# Molecular recognition at an arginine-rich site on a DUF2087 protein

A surface crowded with arginines poses a particular chemical problem. Each arginine ends in a charged group that attracts carboxylates, but its stem offers a surface for nonpolar packing, and any charge buried at an interface must repay the cost of shedding water. The target here, a DUF2087 domain-containing protein from Cyanophyceae, presented such a surface, interspersed with small nonpolar patches.

Target sequence: MDTKQTVVDENSESWSSRILRNFLEKDNSDQILKEIPAQRKKRLVILQWLVEKFEVGVKYPESQVNATIKKYYPDYATLRRELIVNQLMQRQNGVYWRVAEG

Starting binder: MSREEIKERIEELKEMIQELRQEMLDFLDDYPPPNRKNKSSEYRKEWHKIMKELDAFDDKLDREIAALQAKLQ

This is the structural model for those sequences.
């Protein structure tokens, strides 16, 4: 008996990938954020994508964090604060760094 | 202030930062970030004011920790 469950699931895109596709848009060769998601789970997906723009082991002054985020969304201060609050980045004396994941 | 007192104060400040960040997360659950089209000018202005004030307090506590850590050097 052939069932649809035995066919390769063509909708194997993860939920996170769907969120990224829905909230990011292409601008030339880059992706930009259309809007900050209101739901925390969706917002975390965006923040995890955004933090990848920073290298682990590198320390950034706040102005460089702002400039990096501004490439993707105009309200960089909101996203910068969200990265701290959600523990994706840390700061000390105005210097920021990406938290290394286990 | 002894080294032990300095260490205890640093831990108190770290706990305060954790509580503050939980408060910010709770705020964000009830009051999501404004987007380009769905929130009034008053909501946007007040939301940004509150988040800026909470972030400034977080930064103040962090600077206090850094000053105390320098005393342990």
């Amino acid at each position: 008996m052939d069932t649809k469950q035995t066919v390769v699931d063509e909708n194997s895109e993860s939920w996170s990938s769907r969120i990224l596709r829905n909230f990011l848009e292409k601008d030339n060769s880059d992706q930009i954020l259309k809007e900050i998601p209101a739901q925390r789970k969706k917002r975390l997906v965006i923040l995890q994508w955004l933090v990848e723009k920073f290298e682990v082991g590198v320390k950034y002054p706040e102005s460089q964090v702002n400039a990096t985020i501004k490439k993707y969304y105009p309200d960089y201060a909101t996203l910068r604060r969200e990265l701290i609050v959600n523990q994706l980045m840390q700061r000390q004396n105005g210097v920021y760094w990406r938290v290394a994941e286990g | 202030m002894s080294r032990e007192e300095i260490k205890e104060r640093i831990e108190e400040l770290k706990e305060m930062i954790q509580e503050l960040r939980q408060e910010m997360l709770d705020f964000l659950d009830d009051y999501p970030p404004p987007n380009r089209k769905n929130k009034s000018s008053e909501y946007r202005k007040e939301w940004h004011k509150i988040m800026k004030e909470l972030d400034a307090f977080d930064d103040k506590l962090d600077r206090e920790i850094a000053a105390l850590q320098a005393k342990l050097q």

The binder was a 73-residue miniprotein. Its first helix lay against target Arg40, Glu82 and Val85, its connecting loop reached the target loop from Glu35 to Ala38, and its second helix ran from target Thr78 and Arg81 to the strand bearing Arg91 and Gln92. All structures, and all judgments of whether binding rose, fell or held, came from computation rather than experiment. Each variant was made from the best design so far and compared with it.

## The first helix

The first variant combined Met24Gln and Asp29Glu. Binder Met24 had packed against target Val85, and Asp29 had formed a salt bridge with target Arg40. Predicted binding was worse than that of the starting design. Both new residues kept those partners, but binder Leu28 lost its packing on target Glu82. A polar amide beside valine or an overlong acid could each have been responsible.

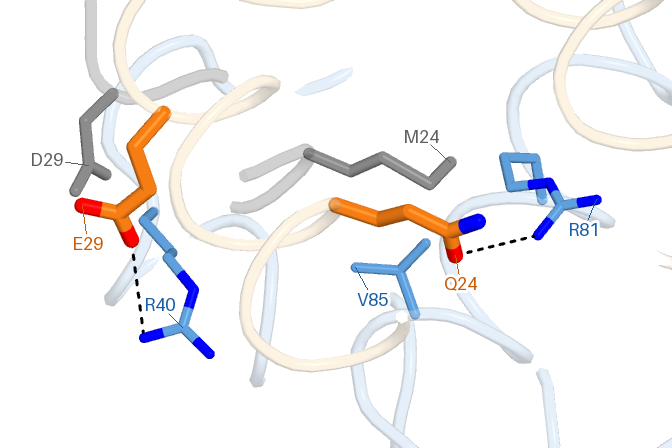
Met24Gln and Asp29Glu near target Arg40, Arg81 and Val85, with old side chains in gray, new ones in orange and target residues in blue. The close-ups each come from a single predicted structure, whose polar contacts are dashed; a bond that most other predictions lack is treated as absent in the text.

Leu28Lys replaced the leucine that packed against target Glu82. The computed effect on binding was strongly negative. The variant could not be placed on the target with confidence. Although a lysine might seem a natural partner for glutamate, target Arg43 and Arg81 were also nearby, and the position probably depended on the nonpolar shape of leucine.

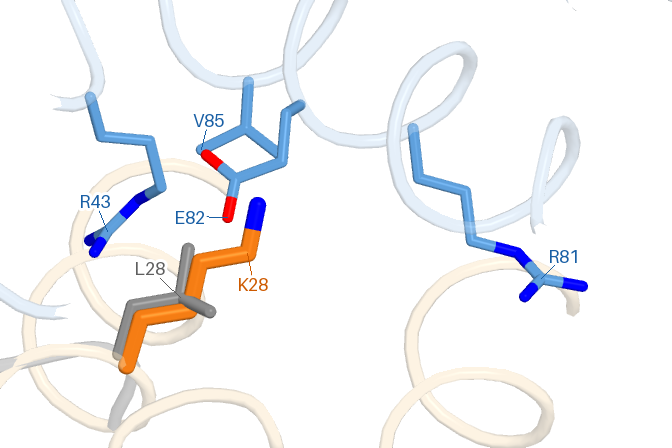
Leu28Lys, superimposed on the earlier pose, with target Arg43, Arg81, Glu82 and Val85.

## The second helix and the target strand

Lys52Met and Asp62Trp came together. Binder Lys52 had only grazed target Arg81, while Asp62 had packed on target Gln92 and hydrogen-bonded to the backbone of Asn93. With both mutations, the complex was predicted to be much less stable. Met52 remained peripheral, whereas Trp62 packed on and hydrogen-bonded to target Gln90, and its backbone bonded to Gln92. The large ring may have fitted the strand poorly, although its effect was not isolated.

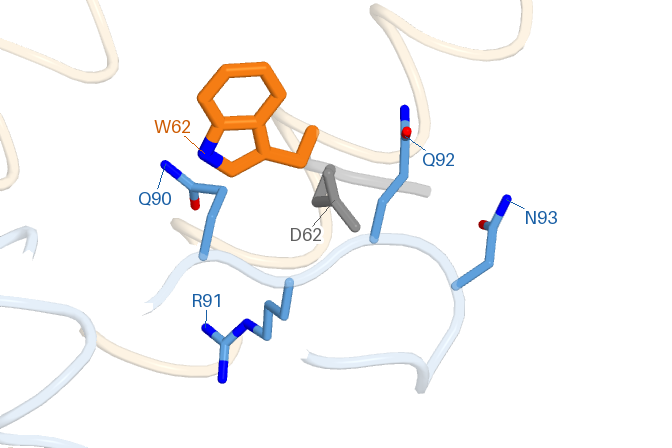
Asp62Trp beside target Gln90, Arg91, Gln92 and Asn93.

Ala66Gly removed a methyl group that had rested on target Gln92. This variant was predicted to outbind the best design so far, and it was carried forward. Gly66 made only a glancing contact with target Asn93. Glycine usually destabilizes a helix, but here it may have let the helix settle more comfortably against the strand; no new interaction accounted for the gain.

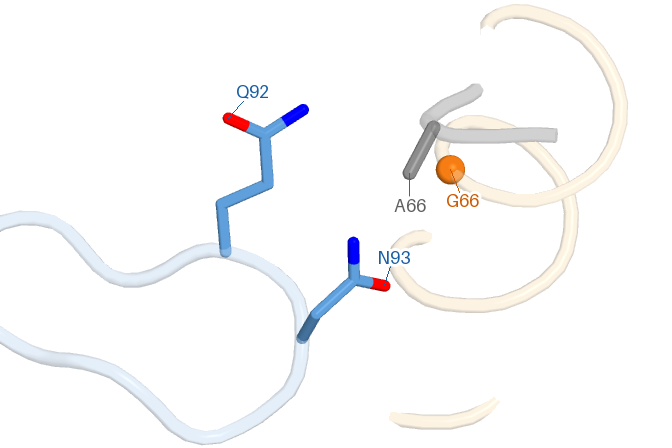
Ala66Gly beside target Gln92 and Asn93.

The next variant paired Leu28Val, at the contact with target Glu82, with Asp62His, at the contact with target Gln92 and Asn93. Predicted affinity was sharply reduced. No reliable binding arrangement emerged. Valine is shorter than leucine and less suited to a helix, and histidine brought another ring to position 62, so either could have contributed.

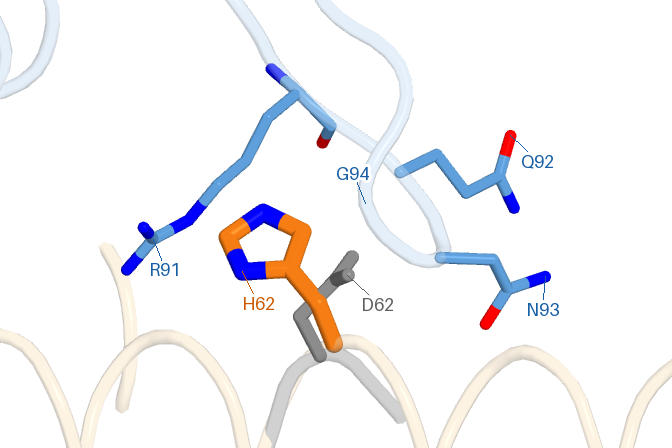
Asp62His, superimposed on the earlier pose, with target Arg91, Gln92, Asn93 and Gly94.

Arg63His altered a binder residue that had only brushed target Asn93 and Gly94. Modelled binding was weaker than that of the best design so far. His63 nevertheless packed on Asn93 and hydrogen-bonded to it. The contacts did not explain the loss, though arginine's greater tendency to form a helix may have mattered.

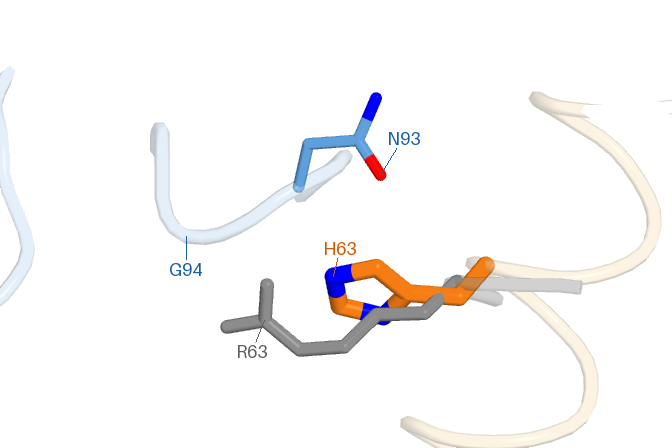
Arg63His beside target Asn93 and Gly94.

Asp55Ala changed a well-connected residue. Binder Asp55 had packed on target Arg81, formed salt bridges with Arg81 and Arg91, and hydrogen-bonded through its backbone to Arg91. The computed outcome for binding was essentially flat, and the mutation was not retained. Ala55 kept only the packing on Arg81, but binder Asp59 gained a salt bridge with Arg91. A neighboring acid thus appeared able to compensate.

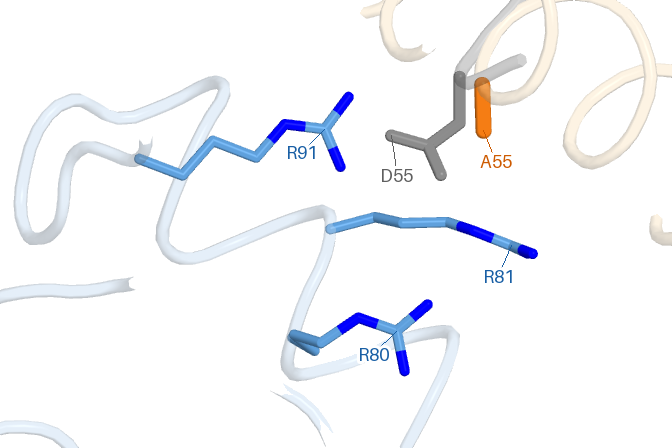
Asp55Ala with target Arg80, Arg81 and Arg91.

Asp62Tyr and Arg63Gln changed adjacent binder residues, the first in contact with target Gln92 and Asn93, the second at the fringe of Asn93 and Gly94. The resulting complex was expected to be far less stable. Tyr62 only skimmed target Gln90 and Gln92, and Gln63 scarcely reached Asn93. Farther away, binder Pro33 lost its packing on target Ile36, as did Asp55 on Arg81. This suggested a shift of the whole binder, perhaps to accommodate the ring.

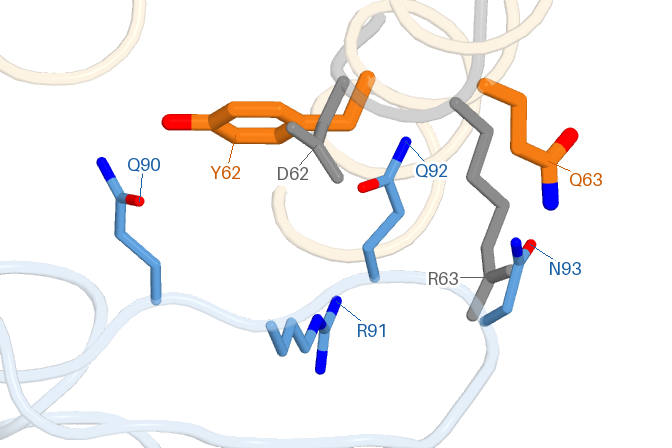
Asp62Tyr and Arg63Gln with target Gln90, Arg91, Gln92 and Asn93, the earlier binder superimposed on the new pose.

## Around target Arg40 and Arg91

Leu28Arg and Asp29Trp replaced the binder leucine on target Glu82 and the aspartate that packed and paired with target Arg40. With these included, the binder was predicted to fall far short of the best design so far. Its position on the target became uncertain. The pair added a positive charge and removed a negative one beside several arginines, a plausible cause, and once again a variant lacking Leu28 had no dependable pose.

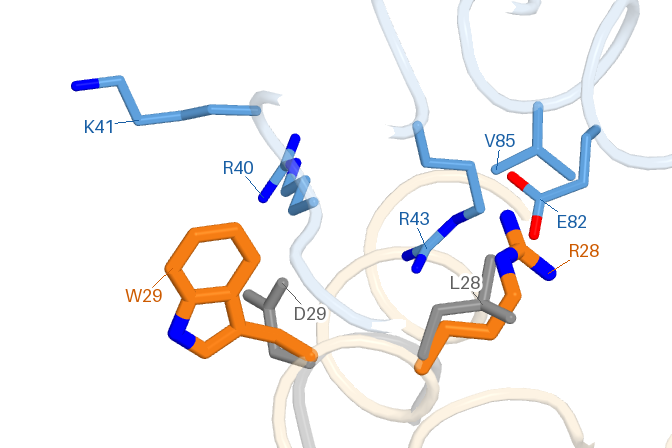
Leu28Arg and Asp29Trp, superimposed on the earlier pose, with target Arg40, Lys41, Arg43, Glu82 and Val85.

Asp59Ala shortened a residue on the second helix that had packed against target Arg91. Predicted affinity was reduced. Ala59 hardly reached Arg91, and binder Asp55 lost its backbone hydrogen bond to that arginine while gaining a salt bridge with target Arg80. Asp59 may therefore have helped hold Arg91 in place and contributed to the negative charge around it.

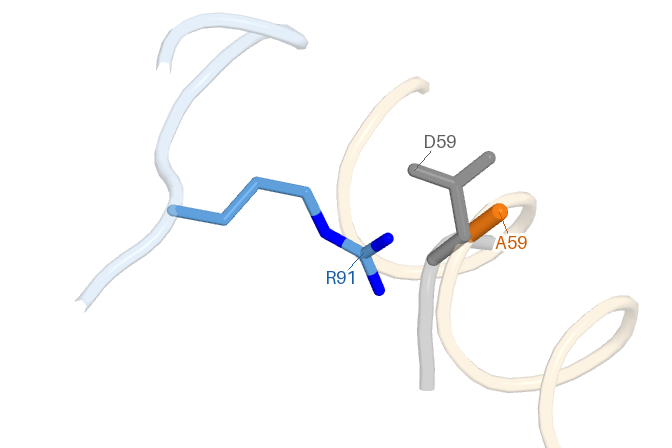
Asp59Ala beside target Arg91.

Asp29Tyr addressed the binder's packing and salt bridge with target Arg40 through a single mutation. Binding was predicted to be much worse than that of the best design so far. Tyr29 made only marginal contact with Arg40. An aromatic ring can stack on arginine, but this one apparently offered no substitute for the carboxylate. Since glutamate had also appeared in a weaker variant, both charge and length may have counted.

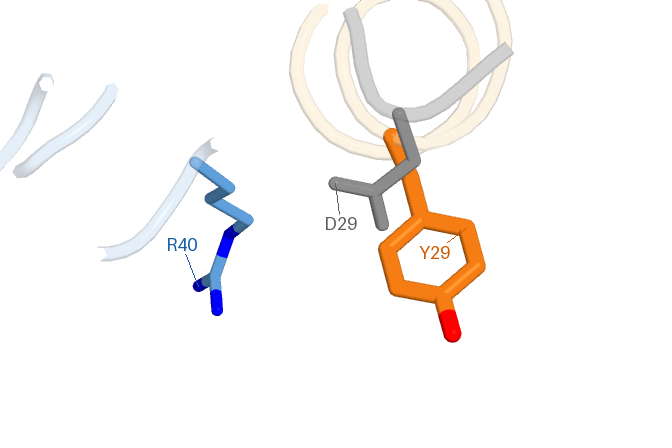
Asp29Tyr beside target Arg40.

Asp58Glu added a methylene group to a binder acid that formed a salt bridge with target Arg91. The computed effect on binding was negative. Glu58 preserved the bridge, so the contacts offered no clear explanation. The longer, more flexible side chain may have paid more to adopt the same pairing.

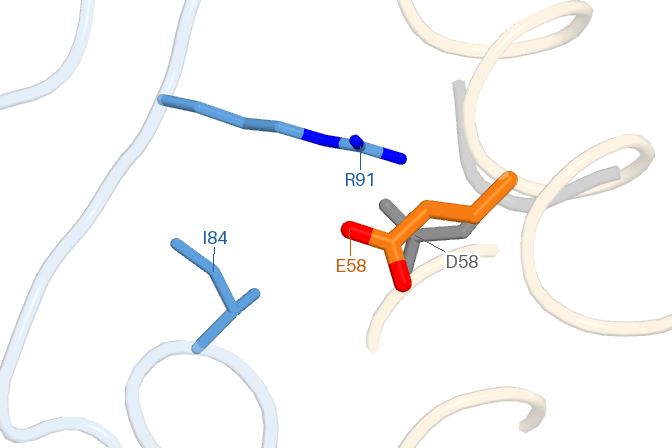
Asp58Glu with target Ile84 and Arg91.

## The connecting loop and the second helix

Asn35His lay in the binder loop, where asparagine had packed on target Glu35. It was accompanied by Met51Asp on the second helix, where methionine had lightly touched target Arg81. The modelled complex was much less stable. Yet His35 packed on Glu35 and hydrogen-bonded to it, and Asp51 packed on Arg81 and formed a salt bridge. The new contacts did not explain the result. Dehydrating the aspartate, or losing methionine's support of the binder fold, might have outweighed them.

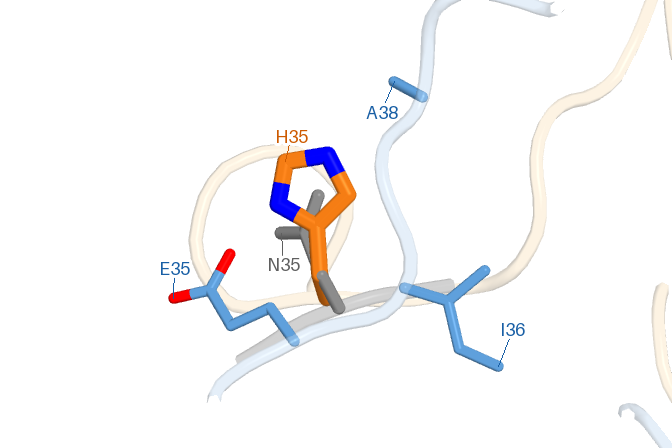
Asn35His with target Glu35, Ile36 and Ala38.

Arg36Gln changed a binder loop residue that hydrogen-bonded to the backbone of target Lys34. The variant was predicted to track the best design so far closely, and it was not adopted. Gln36 lost the bond and stayed at the margin of Lys34. An exposed hydrogen bond competes with water, and this one probably contributed little.

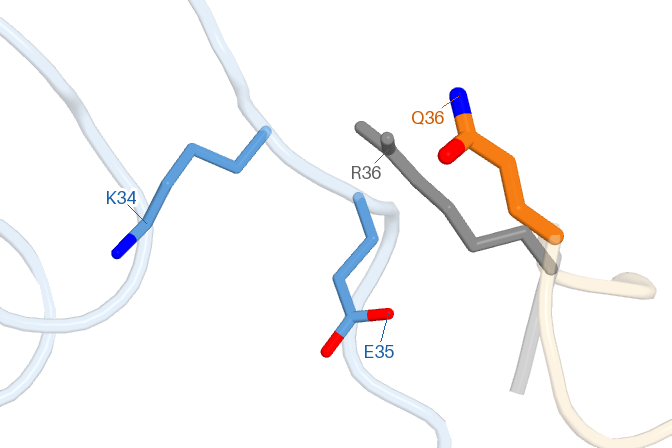
Arg36Gln beside target Lys34 and Glu35.

Arg63Gln, now alone, replaced the binder arginine that lay loosely against target Asn93 and Gly94. Predicted affinity was reduced. Gln63 had no persistent contact with the target. Histidine had gained contact here and glutamine had lost it, yet both fared worse, suggesting that arginine contributed through helix stability or charge balance within the binder. The loss was smaller than with the earlier pair, implicating Asp62Tyr in that result.

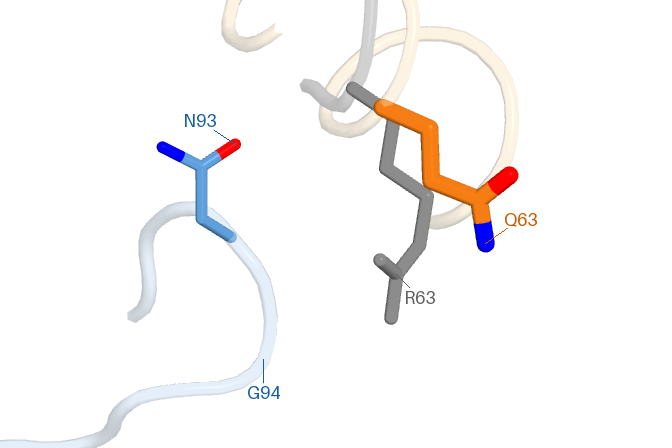
Arg63Gln beside target Asn93 and Gly94.

Trp47Phe and Asp62Leu lay far apart on the second helix. Binder Trp47 had packed on target Thr78, and Asp62 had engaged target Gln92 and the Asn93 backbone. Predicted binding was better than that of the best design so far, and both mutations were carried forward.

Phe47 stayed on Thr78, while Leu62 packed against target Arg91 and made a backbone hydrogen bond to Gln92. Binder Met51 now packed on target Arg81, Pro33 reached Thr78, and Asp26 paired with Arg40. Binder Arg21 no longer sat close to the like charge of Arg91, although Gln69 lost its hydrogen bond to Gln92. Leucine may have covered the nonpolar stem of Arg91 without the awkward shape of a ring, and phenylalanine may have allowed closer seating, but neither mutation could be credited alone.

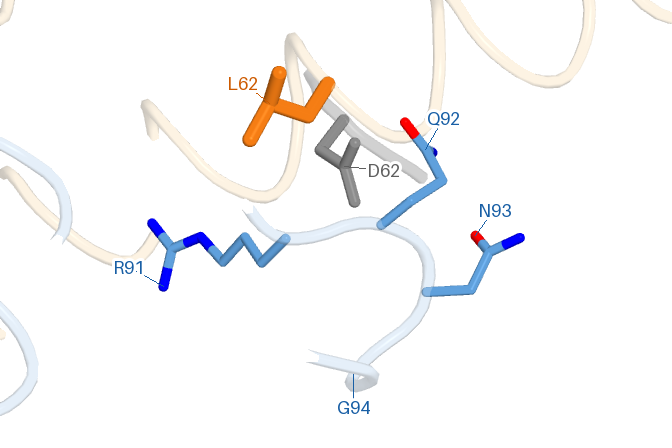
Asp62Leu with target Arg91, Gln92, Asn93 and Gly94.

Asn35Trp and Lys52Glu changed binder residues that now made only faint contact with target Glu35 and Arg81, respectively. The computed outcome for binding was strongly negative. Glu52 remained peripheral. Trp35 packed on target Ile36 and Thr78 and hydrogen-bonded to the Ile36 backbone, but binder Pro32 lost target Ala38, and Pro33 lost Ile36 and Arg43. The indole seemed to have displaced the prolines, although a contribution from the charge reversal could not be excluded.

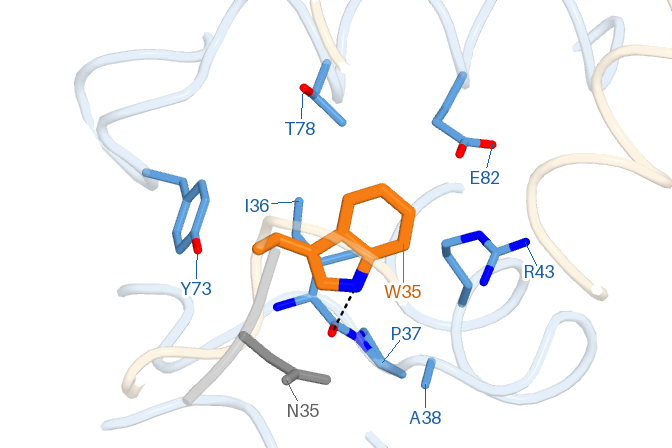
Asn35Trp with target Ile36, Ala38, Arg43 and Thr78 among its neighbors, the earlier binder superimposed on the new pose.

## The interface as a whole

The best design overall carried Trp47Phe, Asp62Leu and Ala66Gly. It was predicted to bind far better than the starting design, and its interface was modelled with confidence.

Final binder: MSREEIKERIEELKEMIQELRQEMLDFLDDYPPPNRKNKSSEYRKEFHKIMKELDAFDDKLLREIGALQAKLQ

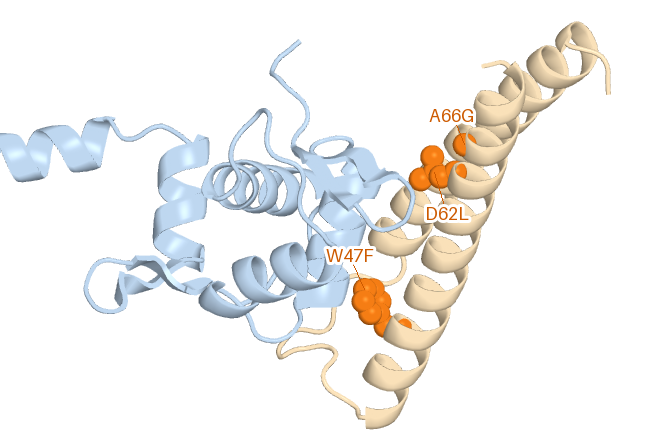
The final complex, with the target in pale blue, the binder in pale orange and the side chains that differ from the start as orange spheres.

The predictions favored a binder that combined nonpolar packing with short, well-placed acids. On the first helix, Met24 and Leu25 covered target Val85, Leu28 rested on Glu82, and Asp26 and Asp29 paired with Arg40. In the loop, Pro32 and Pro33 fitted against target Ala38, Ile36, Arg43 and Thr78. On the second helix, Phe47 and Met51 packed on target Thr78 and Arg81. Target Arg91 was best served by aspartates at binder positions 58 and 59, with leucine at 62 favored in combination with Phe47. Glycine was preferred at 66 and arginine at 63, whereas the side chains of Asp55 and Arg36 could each be replaced with little predicted change.

The predictions argued against replacing Leu28, especially with a positive residue, against exchanging Asp29 for an aromatic residue, and against lengthening Asp58. Rings at 35 or 62 and added acids at 51 or 52 appeared only in much weaker variants, though always alongside another mutation. At this site, an extra hydrogen bond or salt bridge was by itself a poor guide to predicted affinity.